Designing a minibinder against translation initiation factor 2

The target is translation initiation factor 2 from Paenibacillus, or possibly one domain of it. Its binding site is a long helical surface, and the binder is a three-helix protein of 94 residues. Every structure and binding outcome here is computed rather than measured.

Target sequence: MNKNNKRNSREIQIAKIALIGATIATIGDGIAAYAAALTLDLLENPETETRNAQSSELKTAQAQIDYYINELIQVRNSL

Starting binder: SDELLKEAIEGMSTFLDGSARKLERAINKAEEAVEESGDDDEKDDLKDIIKDLKHILENAIKDLKKFLKSVDSPPERVFVKMLITFFENAKDIL

The predicted pose of the binder on its target:
């Protein structure tokens, strides 16, 4: 097997994994920034209804992140 | 109150711009590696990966647009719109 072909294939696989990881991080950064903004708003407006709604939405977002992470882990493991 | 909202918007925007730049570097590096290889199978595989990543972002955007319909608080509506715009930008970067 040609050394250059083997090294190129390995570099391509690393770059693909890095792209998948960067996309996950991008989604996570967006959700984290949103959660931080909600937390600041909750501190300024500490009404019970607003607090309860924000807590429920954060729990839903966490569940969706966990779901997406698990799907991406399966893809990564199949490489 | 208006000062805190302005700071939240500016902080969110600055942080998300950094994230978009990191994604852009990652896609550019992957495309360069595949292009240098000259391997058509690796090029097709990268296109399939990007298509799947775009699909994930499309679904997230769709969910956020539905969620926006239920958000009554004006500051929260702004934050959701910023998140939608950010995911649309990430999709366009890919």
């Amino acid at each position: 097997m040609n050394k250059n072909n083997k090294r190129n294939s390995r570099e391509i696989q690393i770059a693909k994994i890095a792209l998948i990881g960067a996309t996950i991080a991008t989604i996570g950064d967006g959700i984290a920034a949103y959660a931080a903004a909600l937390t600041l708003d909750l501190l300024e407006n500490p009404e019970t209804e607003t607090r309860n709604a924000q807590s429920s939405e954060l729990k839903t977002a966490q569940a969706q992140i966990d779901y997406y992470i698990n799907e991406l882990i399966q893809v990564r493991n199949s490489l | 109150s208006d000062e805190l909202l302005k700071e939240a918007i500016e902080g969110m925007s600055t942080f998300l711009d950094g994230s978009a730049r990191k994604l852009e570097r990652a896609i550019n590096k992957a495309e360069e590696a595949v292009e240098e290889s000259g391997d058509d199978d690796e090029k097709d595989d990268l296109k399939d990966i990007i298509k799947d990543l775009k699909h994930i972002l499309e679904n997230a955007i769709k969910d956020l647009k539905k969620f926006l319909k239920s958000v009554d608080s004006p500051p929260e509506r702004v934050f959701v719109k910023m998140l939608i715009t950010f995911f649309e930008n990430a999709k366009d970067i890919l």

The site runs from target I12 and K16, through a largely nonpolar middle including L19, I27 and Y34, to acidic D41, E44 and E57. Each design mutates the parent sequence, meaning the best binder so far, and is compared with it.

I need a binder at least as good as the starting sequence. Does the F15Y, I27W, P75H design clear that bar?

Prediction: Yes, it roughly matches it. Binder Y15 keeps the contacts with target D29 and A33 and adds a hydrogen bond to D29, while binder H75 gains one to target D41. Binder W27, however, only grazes target L19, where isoleucine packed. These effects may cancel, and the parent stays.

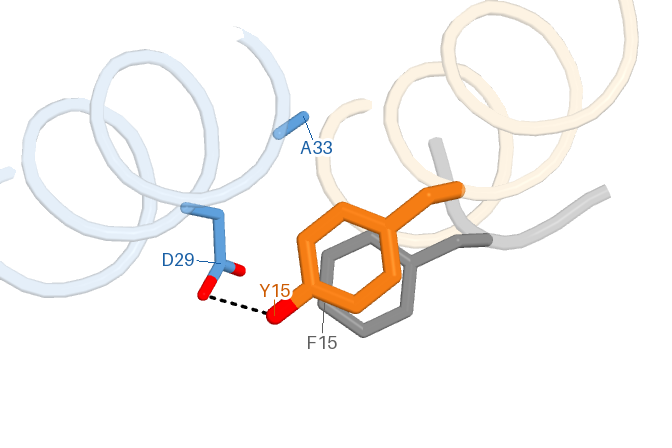
F15Y is shown with the old side chain in gray, the new one in orange, and target D29 and A33 in blue. Each close-up shows one of several predicted models, with close polar atoms joined by dashes; only those that persist from model to model count as bonds in the text.

Is there any binding benefit from D45F, D63N and F86W?

Prediction: None; together they are a large liability. No reliable pose emerges. Removing the salt bridge from binder D45 to target K16 may contribute, as may crowding where binder F86 lay against target T26 and G30.

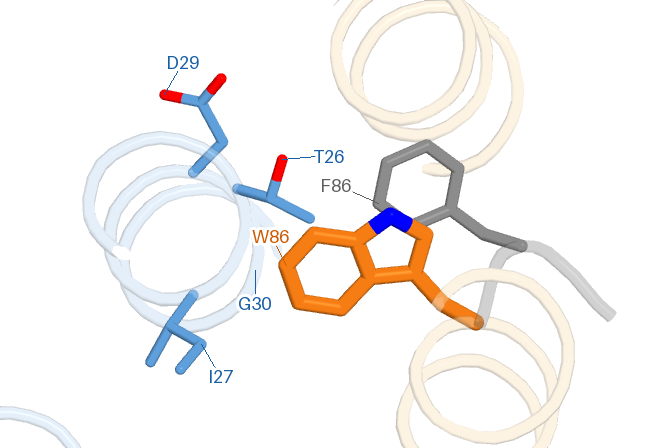
F86W is shown with target T26, I27, D29 and G30.

What is the binding consequence of F15M, L23E and I50S?

Prediction: Decline. The binder cannot be placed with confidence. Its first-helix L23 rested on target A22 and T23, where a glutamate would probably be buried without a countercharge, though the other mutations may share the blame.

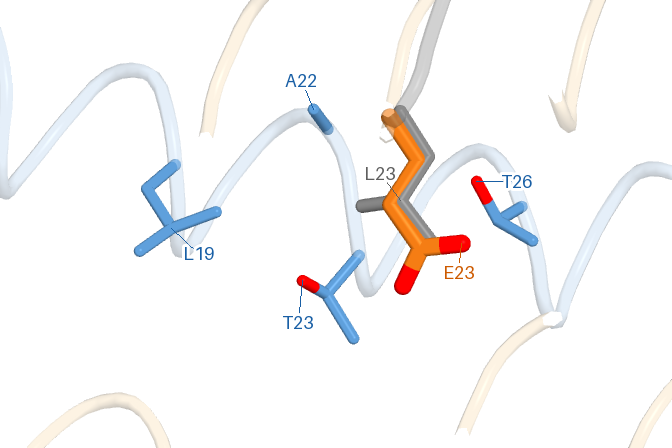
L23E is overlaid on the parent's pose beside target L19, A22, T23 and T26.

Is the F15L, L46Y, L53M, E76M design an improvement over the parent sequence?

Prediction: No, it is a long step backward. In the parent, binder L53 meets target L19 and T23, and binder E76 hydrogen-bonds to target Q54. With all three helices altered and the new pose uncertain, the cause cannot be isolated.

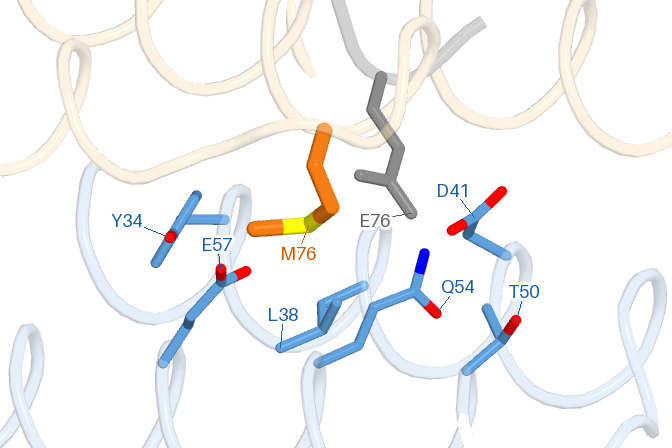
E76M is shown with target L38, D41, Q54 and E57.

Is it correct to say that the S1H, F15Y, F79W, V80N design outperforms the parent sequence?

Prediction: No, it underperforms. Its placement is unresolved. Binder F79 and V80, in the third helix, both lay against target Y34, and a larger ring beside a polar amide may spoil that fit.

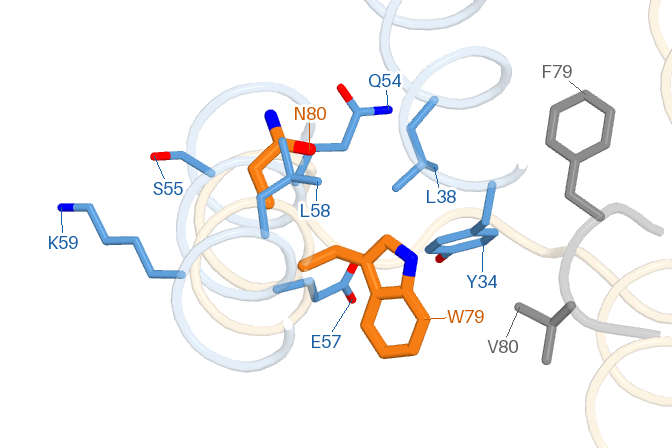
F79W and V80N are overlaid on the parent's pose near target Y34 and L38.

Assume D45E, D63Y, S73D and F79L are introduced. Is binding expected to drop?

Prediction: No, it stays about level. Binder E45 preserves the salt bridge to target K16, and binder L79 keeps target Y34 and A37 covered while reaching L38, suggesting that a ring is not essential there. Binder Y63 finds no lasting partner, and binder D73 sits near the like charge of target D41. The parent is retained.

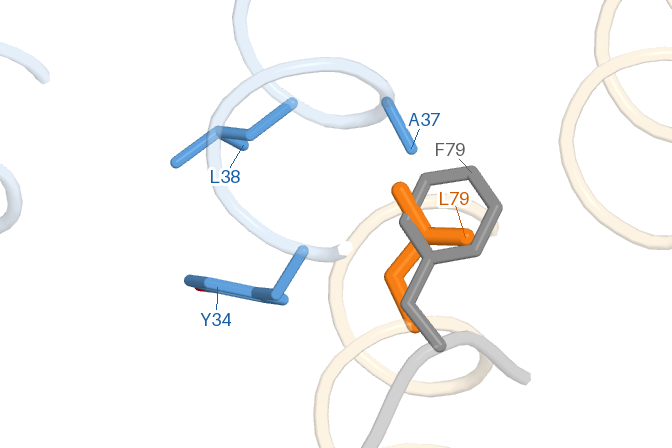
F79L is shown with target Y34, A37 and L38.

Does the L4F, A26L, D63N, F87M design at least match the parent sequence?

Prediction: No, it falls far short. There is no dependable pose to inspect. Binder A26 sat against target L19, so leucine may be too bulky there, but the contacts of binder L4 with target E44 and binder F87 with target I27 could also suffer.

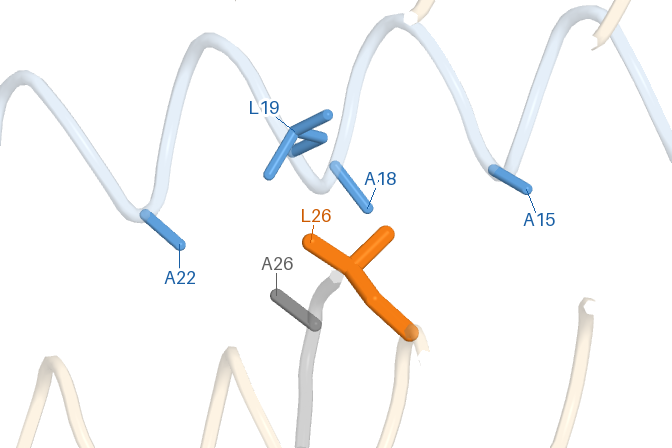
A26L is overlaid on the parent's pose beside target A15, A18, L19 and A22.

Do L4Q, A26M, E76Y and V80K bring any binding benefit?

Prediction: None; the set is a liability. The new contacts are uncertain. Lysine puts a charge where binder V80 met target Y34, and methionine adds bulk opposite target L19, either of which could be costly.

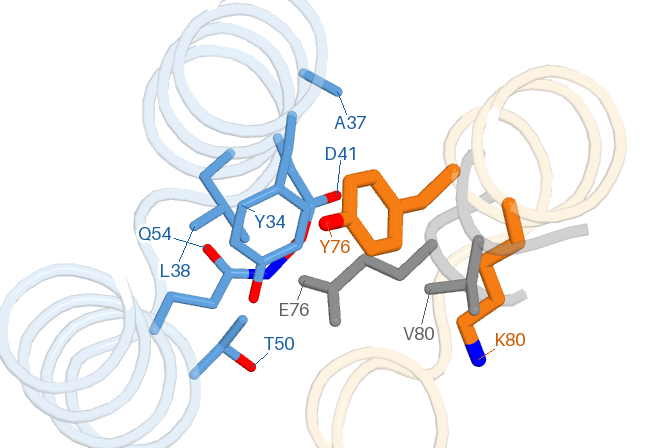
E76Y and V80K are shown with target Y34, L38, D41 and Q54.

What verdict describes the effect of F15L, A30V, V34P and E42D on binding?

Prediction: Decline. The loss is large, and the complex is poorly defined. Proline may disrupt the first helix where binder V34 touched target I12, while shortening binder E42 could strain its salt bridge to target K16.

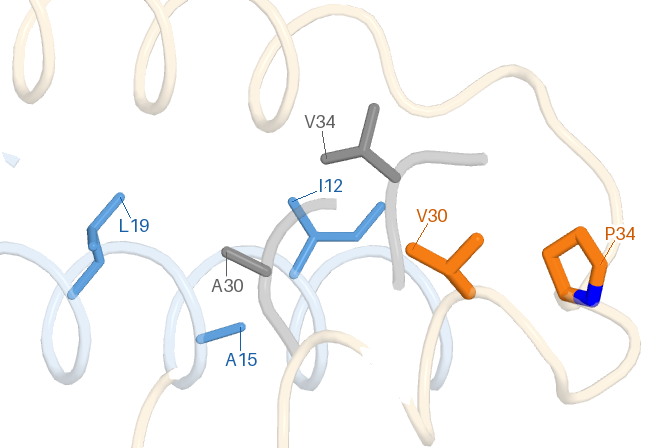
A30V and V34P are overlaid on the parent's pose near target I12, A15 and L19.

Does the V34W, S37Y, L83Y, F87Y design improve on the parent sequence?

Prediction: No, it is a major setback. No clear binding arrangement is found. Every mutation enlarges a side chain, including binder V34 against target I12 and binder L83 against target G30 and Y34. Crowding is plausible, but cannot be pinned on one position.

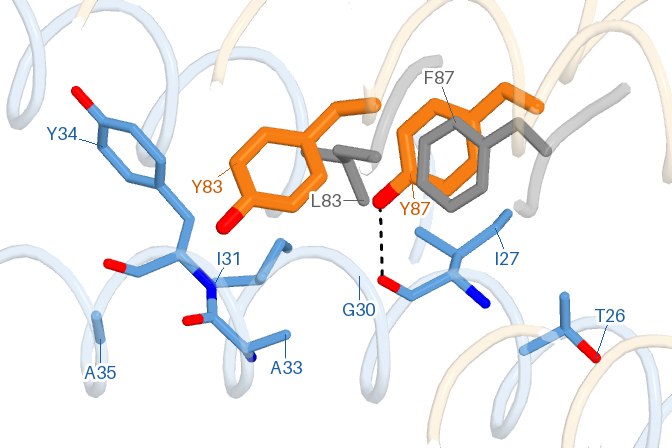
L83Y and F87Y are shown with target I27, G30, I31 and Y34.

Is it fair to say that D45E alone outperforms the parent sequence?

Prediction: No, performance is on par. Either acid at this second-helix position forms a salt bridge with target K16, suggesting that the flexible lysine accommodates both lengths. Binder L46 also settles against that lysine, without evident benefit. The parent stays.

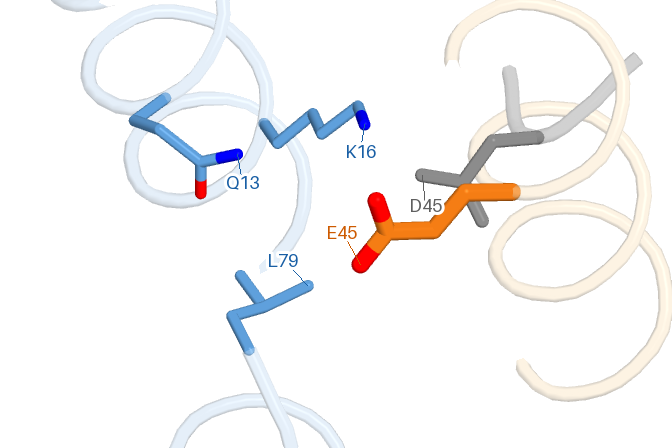
D45E is shown with target Q13, K16 and L79.

Suppose L5F, E76R and F87Y are introduced. Is binding expected to drop?

Prediction: No, it rises, and this design becomes the parent sequence. Binder E76 sat near the like charges of target D41 and E57; arginine instead forms a salt bridge with D41 while still touching target L38. Binder Y87 stays against target I27, hydrogen-bonds to its backbone and reaches target G30. Binder F5 only brushes target E44. The charge reversal and added hydroxyl are plausible contributors, though neither is tested alone.

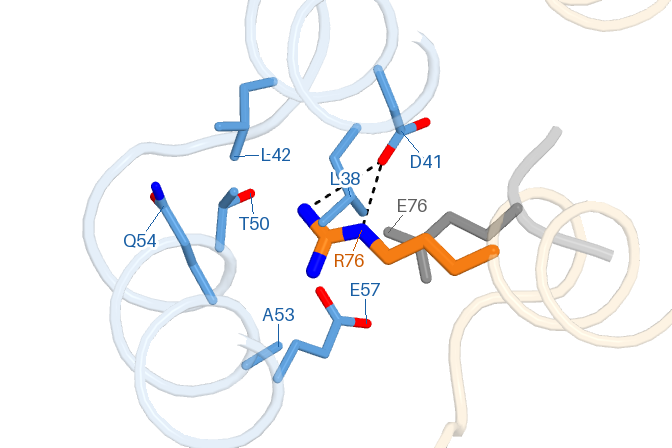
E76R is shown with target L38, D41, Q54 and E57.

I need to match the new parent at least. Does the L16F, P75D, V80E, A90S design manage that?

Prediction: No, it misses by a wide margin. Its pose is unreliable. Binder D75 could be repelled by target D41, and binder E80 replaces a nonpolar contact with target Y34. Binder F16 might also crowd target A33, where leucine fitted.

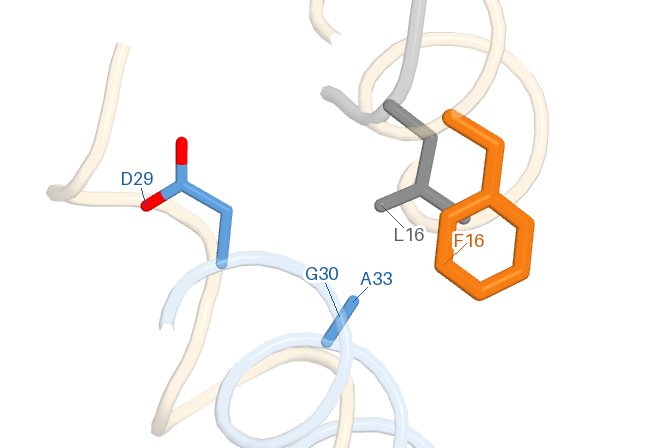
L16F is overlaid on the parent's pose beside target D29, G30 and A33.

Does binding gain anything from M12W, F15H, N59I and L94S?

Prediction: No, the combination is a liability. Binder W12 meets target A32, A33 and A36 but loses methionine's contact with target Y34. Binder H15 hydrogen-bonds to target D29 but leaves target A33, as does binder L16. Binder I59 gives up a hydrogen bond to target Y67, and binder S94 has no steady partner. Disturbed packing along the first helix may outweigh the gains.

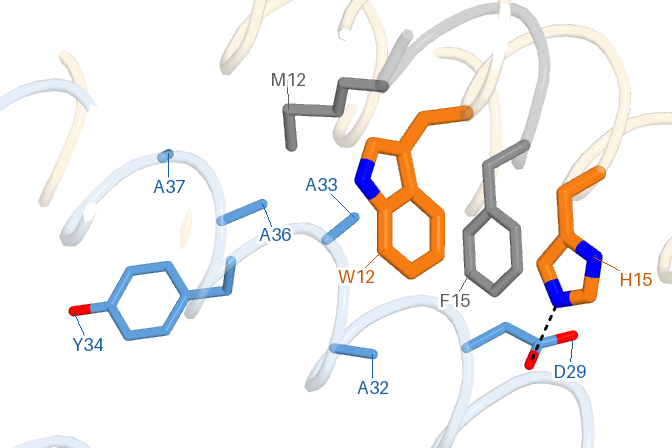
M12W and F15H are shown with target D29, A32, A33, Y34 and A36.

What do I56T, A60I, P75R and F86H mean for binding?

Prediction: Improvement. All four mutations join the parent sequence. In the second helix, binder I60 reaches target I27 and I65 as well as Y68, apparently filling space that alanine left, while binder T56 keeps target L72 and trades E71 for Y68. Binder R75 forms salt bridges with target D41 and E44, where proline hardly made contact. Binder H86 leaves target G30 but hydrogen-bonds to the backbone of target T26. The credit belongs to the group.

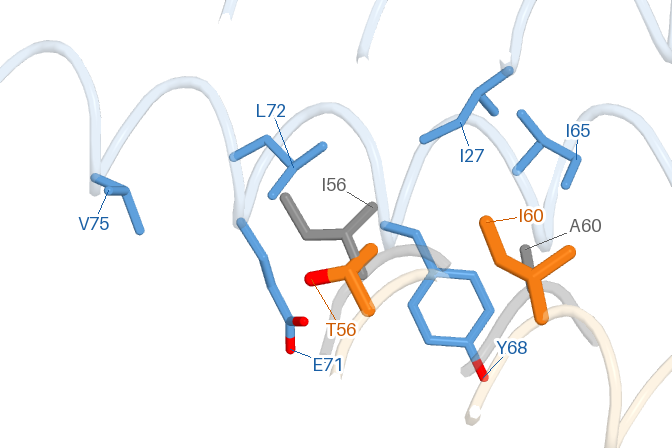
I56T and A60I are shown with target I27, I65, Y68, E71 and L72.

Is the V71I design an improvement over the parent sequence?

Prediction: Yes, a large one, and it becomes the parent. In the loop between the binder's second and third helices, valine only skimmed target E57, whereas isoleucine packs against it. Binder F67 gains target A61, and binder E3 and L4 gain backbone hydrogen bonds to target E44. The extra carbon may help seat the whole binder.

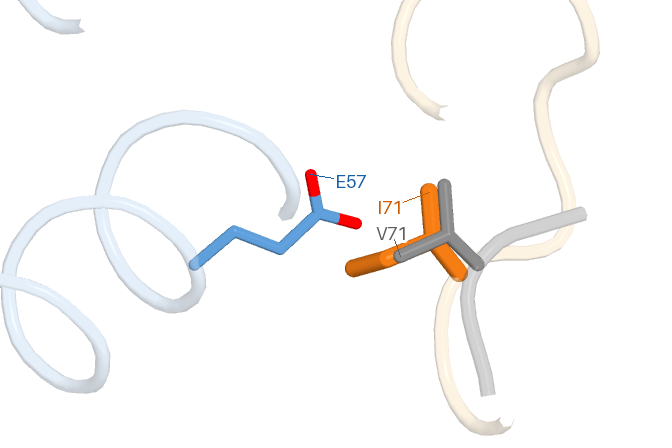
V71I is shown with target E57.

Would it be accurate to say that S19V outperforms the parent sequence?

Prediction: No, it underperforms. Binder S19, in the first helix, hydrogen-bonds to target D29. Valine touches target T26 and D29 but has no hydroxyl to offer the carboxylate, which probably explains the loss. The backbone bonds from binder E3 and L4 to target E44 also disappear, although binder S1 gains one.

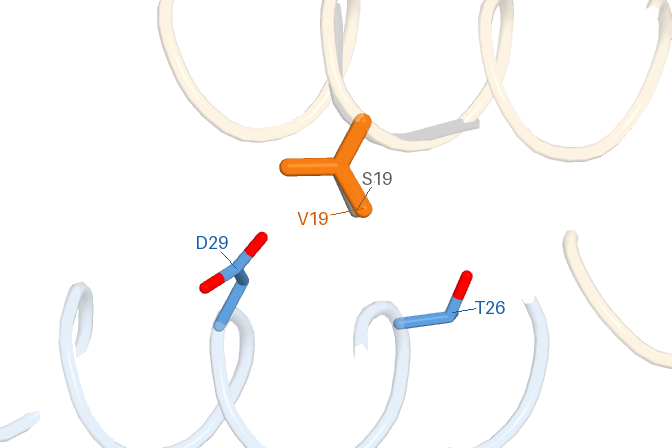
S19V is shown with target T26 and D29.

If I60M, V80I and Y87K are introduced, is binding expected to drop?

Prediction: Yes, steeply. No trustworthy pose remains. Binder I60 and Y87 both rested on target I27, with the tyrosine also bonding to its backbone. Lysine probably suits this nonpolar patch poorly, though its effect is not separated from the others.

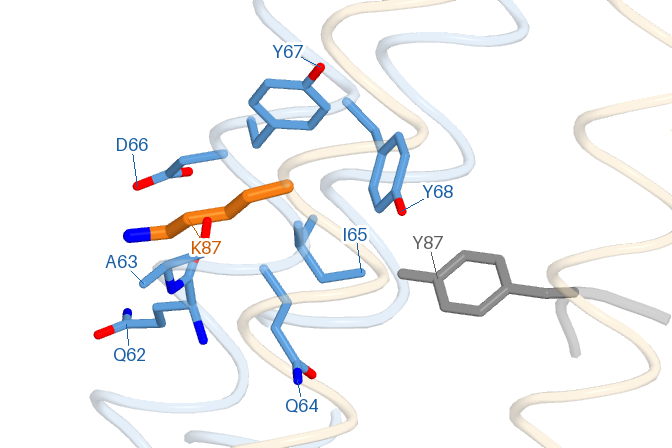
Y87K is overlaid on the parent's pose near target Q64, I65 and Y68.

I need binding no weaker than the parent's. Does the F5L, A8L, A30I, D63L design clear that bar?

Prediction: No, it falls far below it. Binder I30 touches target I12, A15 and K16 but loses L19, and binder L8 keeps target L40 but loses A37. Binder L63 exchanges a hydrogen bond to target Y68 for packing against target A61, Q64 and I65. Binder positions 3 to 5 lose their backbone bonds to target E44. Enlarging the alanines may displace the first helix.

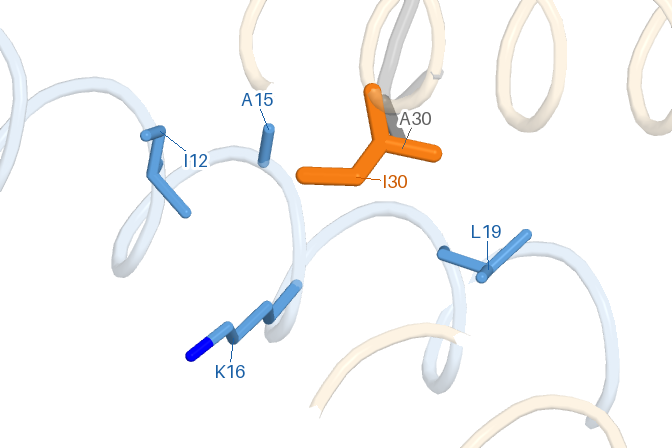
A30I is shown with target I12, A15, K16 and L19.

The best design overall is the one that adds V71I, and it is predicted to bind far better than the start, with a confidently modelled interface. It carries L5F, I56T, A60I, V71I, P75R, E76R, F86H and F87Y.

Final binder: SDELFKEAIEGMSTFLDGSARKLERAINKAEEAVEESGDDDEKDDLKDIIKDLKHTLENIIKDLKKFLKSIDSPRRRVFVKMLITHYENAKDIL

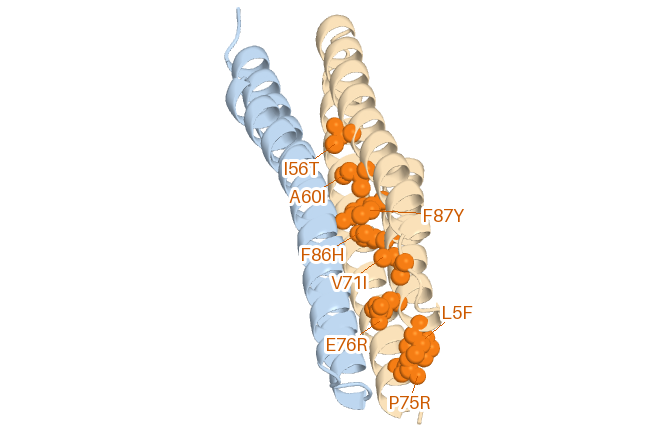
The final complex shows the target in pale blue, the binder in pale orange and the side chains that differ from the start as orange spheres.

What does this target want from a binder?

The predictions favor close nonpolar packing in the middle and complementary charges at the ends. Binder A26, I27 and A30 cover target L19; binder L57, I60 and Y87 meet target I27; and binder M12, F79, V80 and L83 surround target Y34. Acids at binder positions 42 and 45 pair with target K16. At the opposite end of the final model, binder R75 pairs with target D41 and E44, and binder R76 with target E57.

Single mutations give the clearest evidence, favoring isoleucine over valine at binder position 71 and a hydrogen-bonding serine over valine at 19, while accepting either acid at 45. The arginines, I60, and the binder's H86 and Y87, which bond to the target backbone, are supported only in combination.

More tentatively, since these changes come in groups, the predictions favor avoiding extra bulk at binder alanines 8, 26 and 30, charges at positions 23, 80 and 87, and proline within the first helix.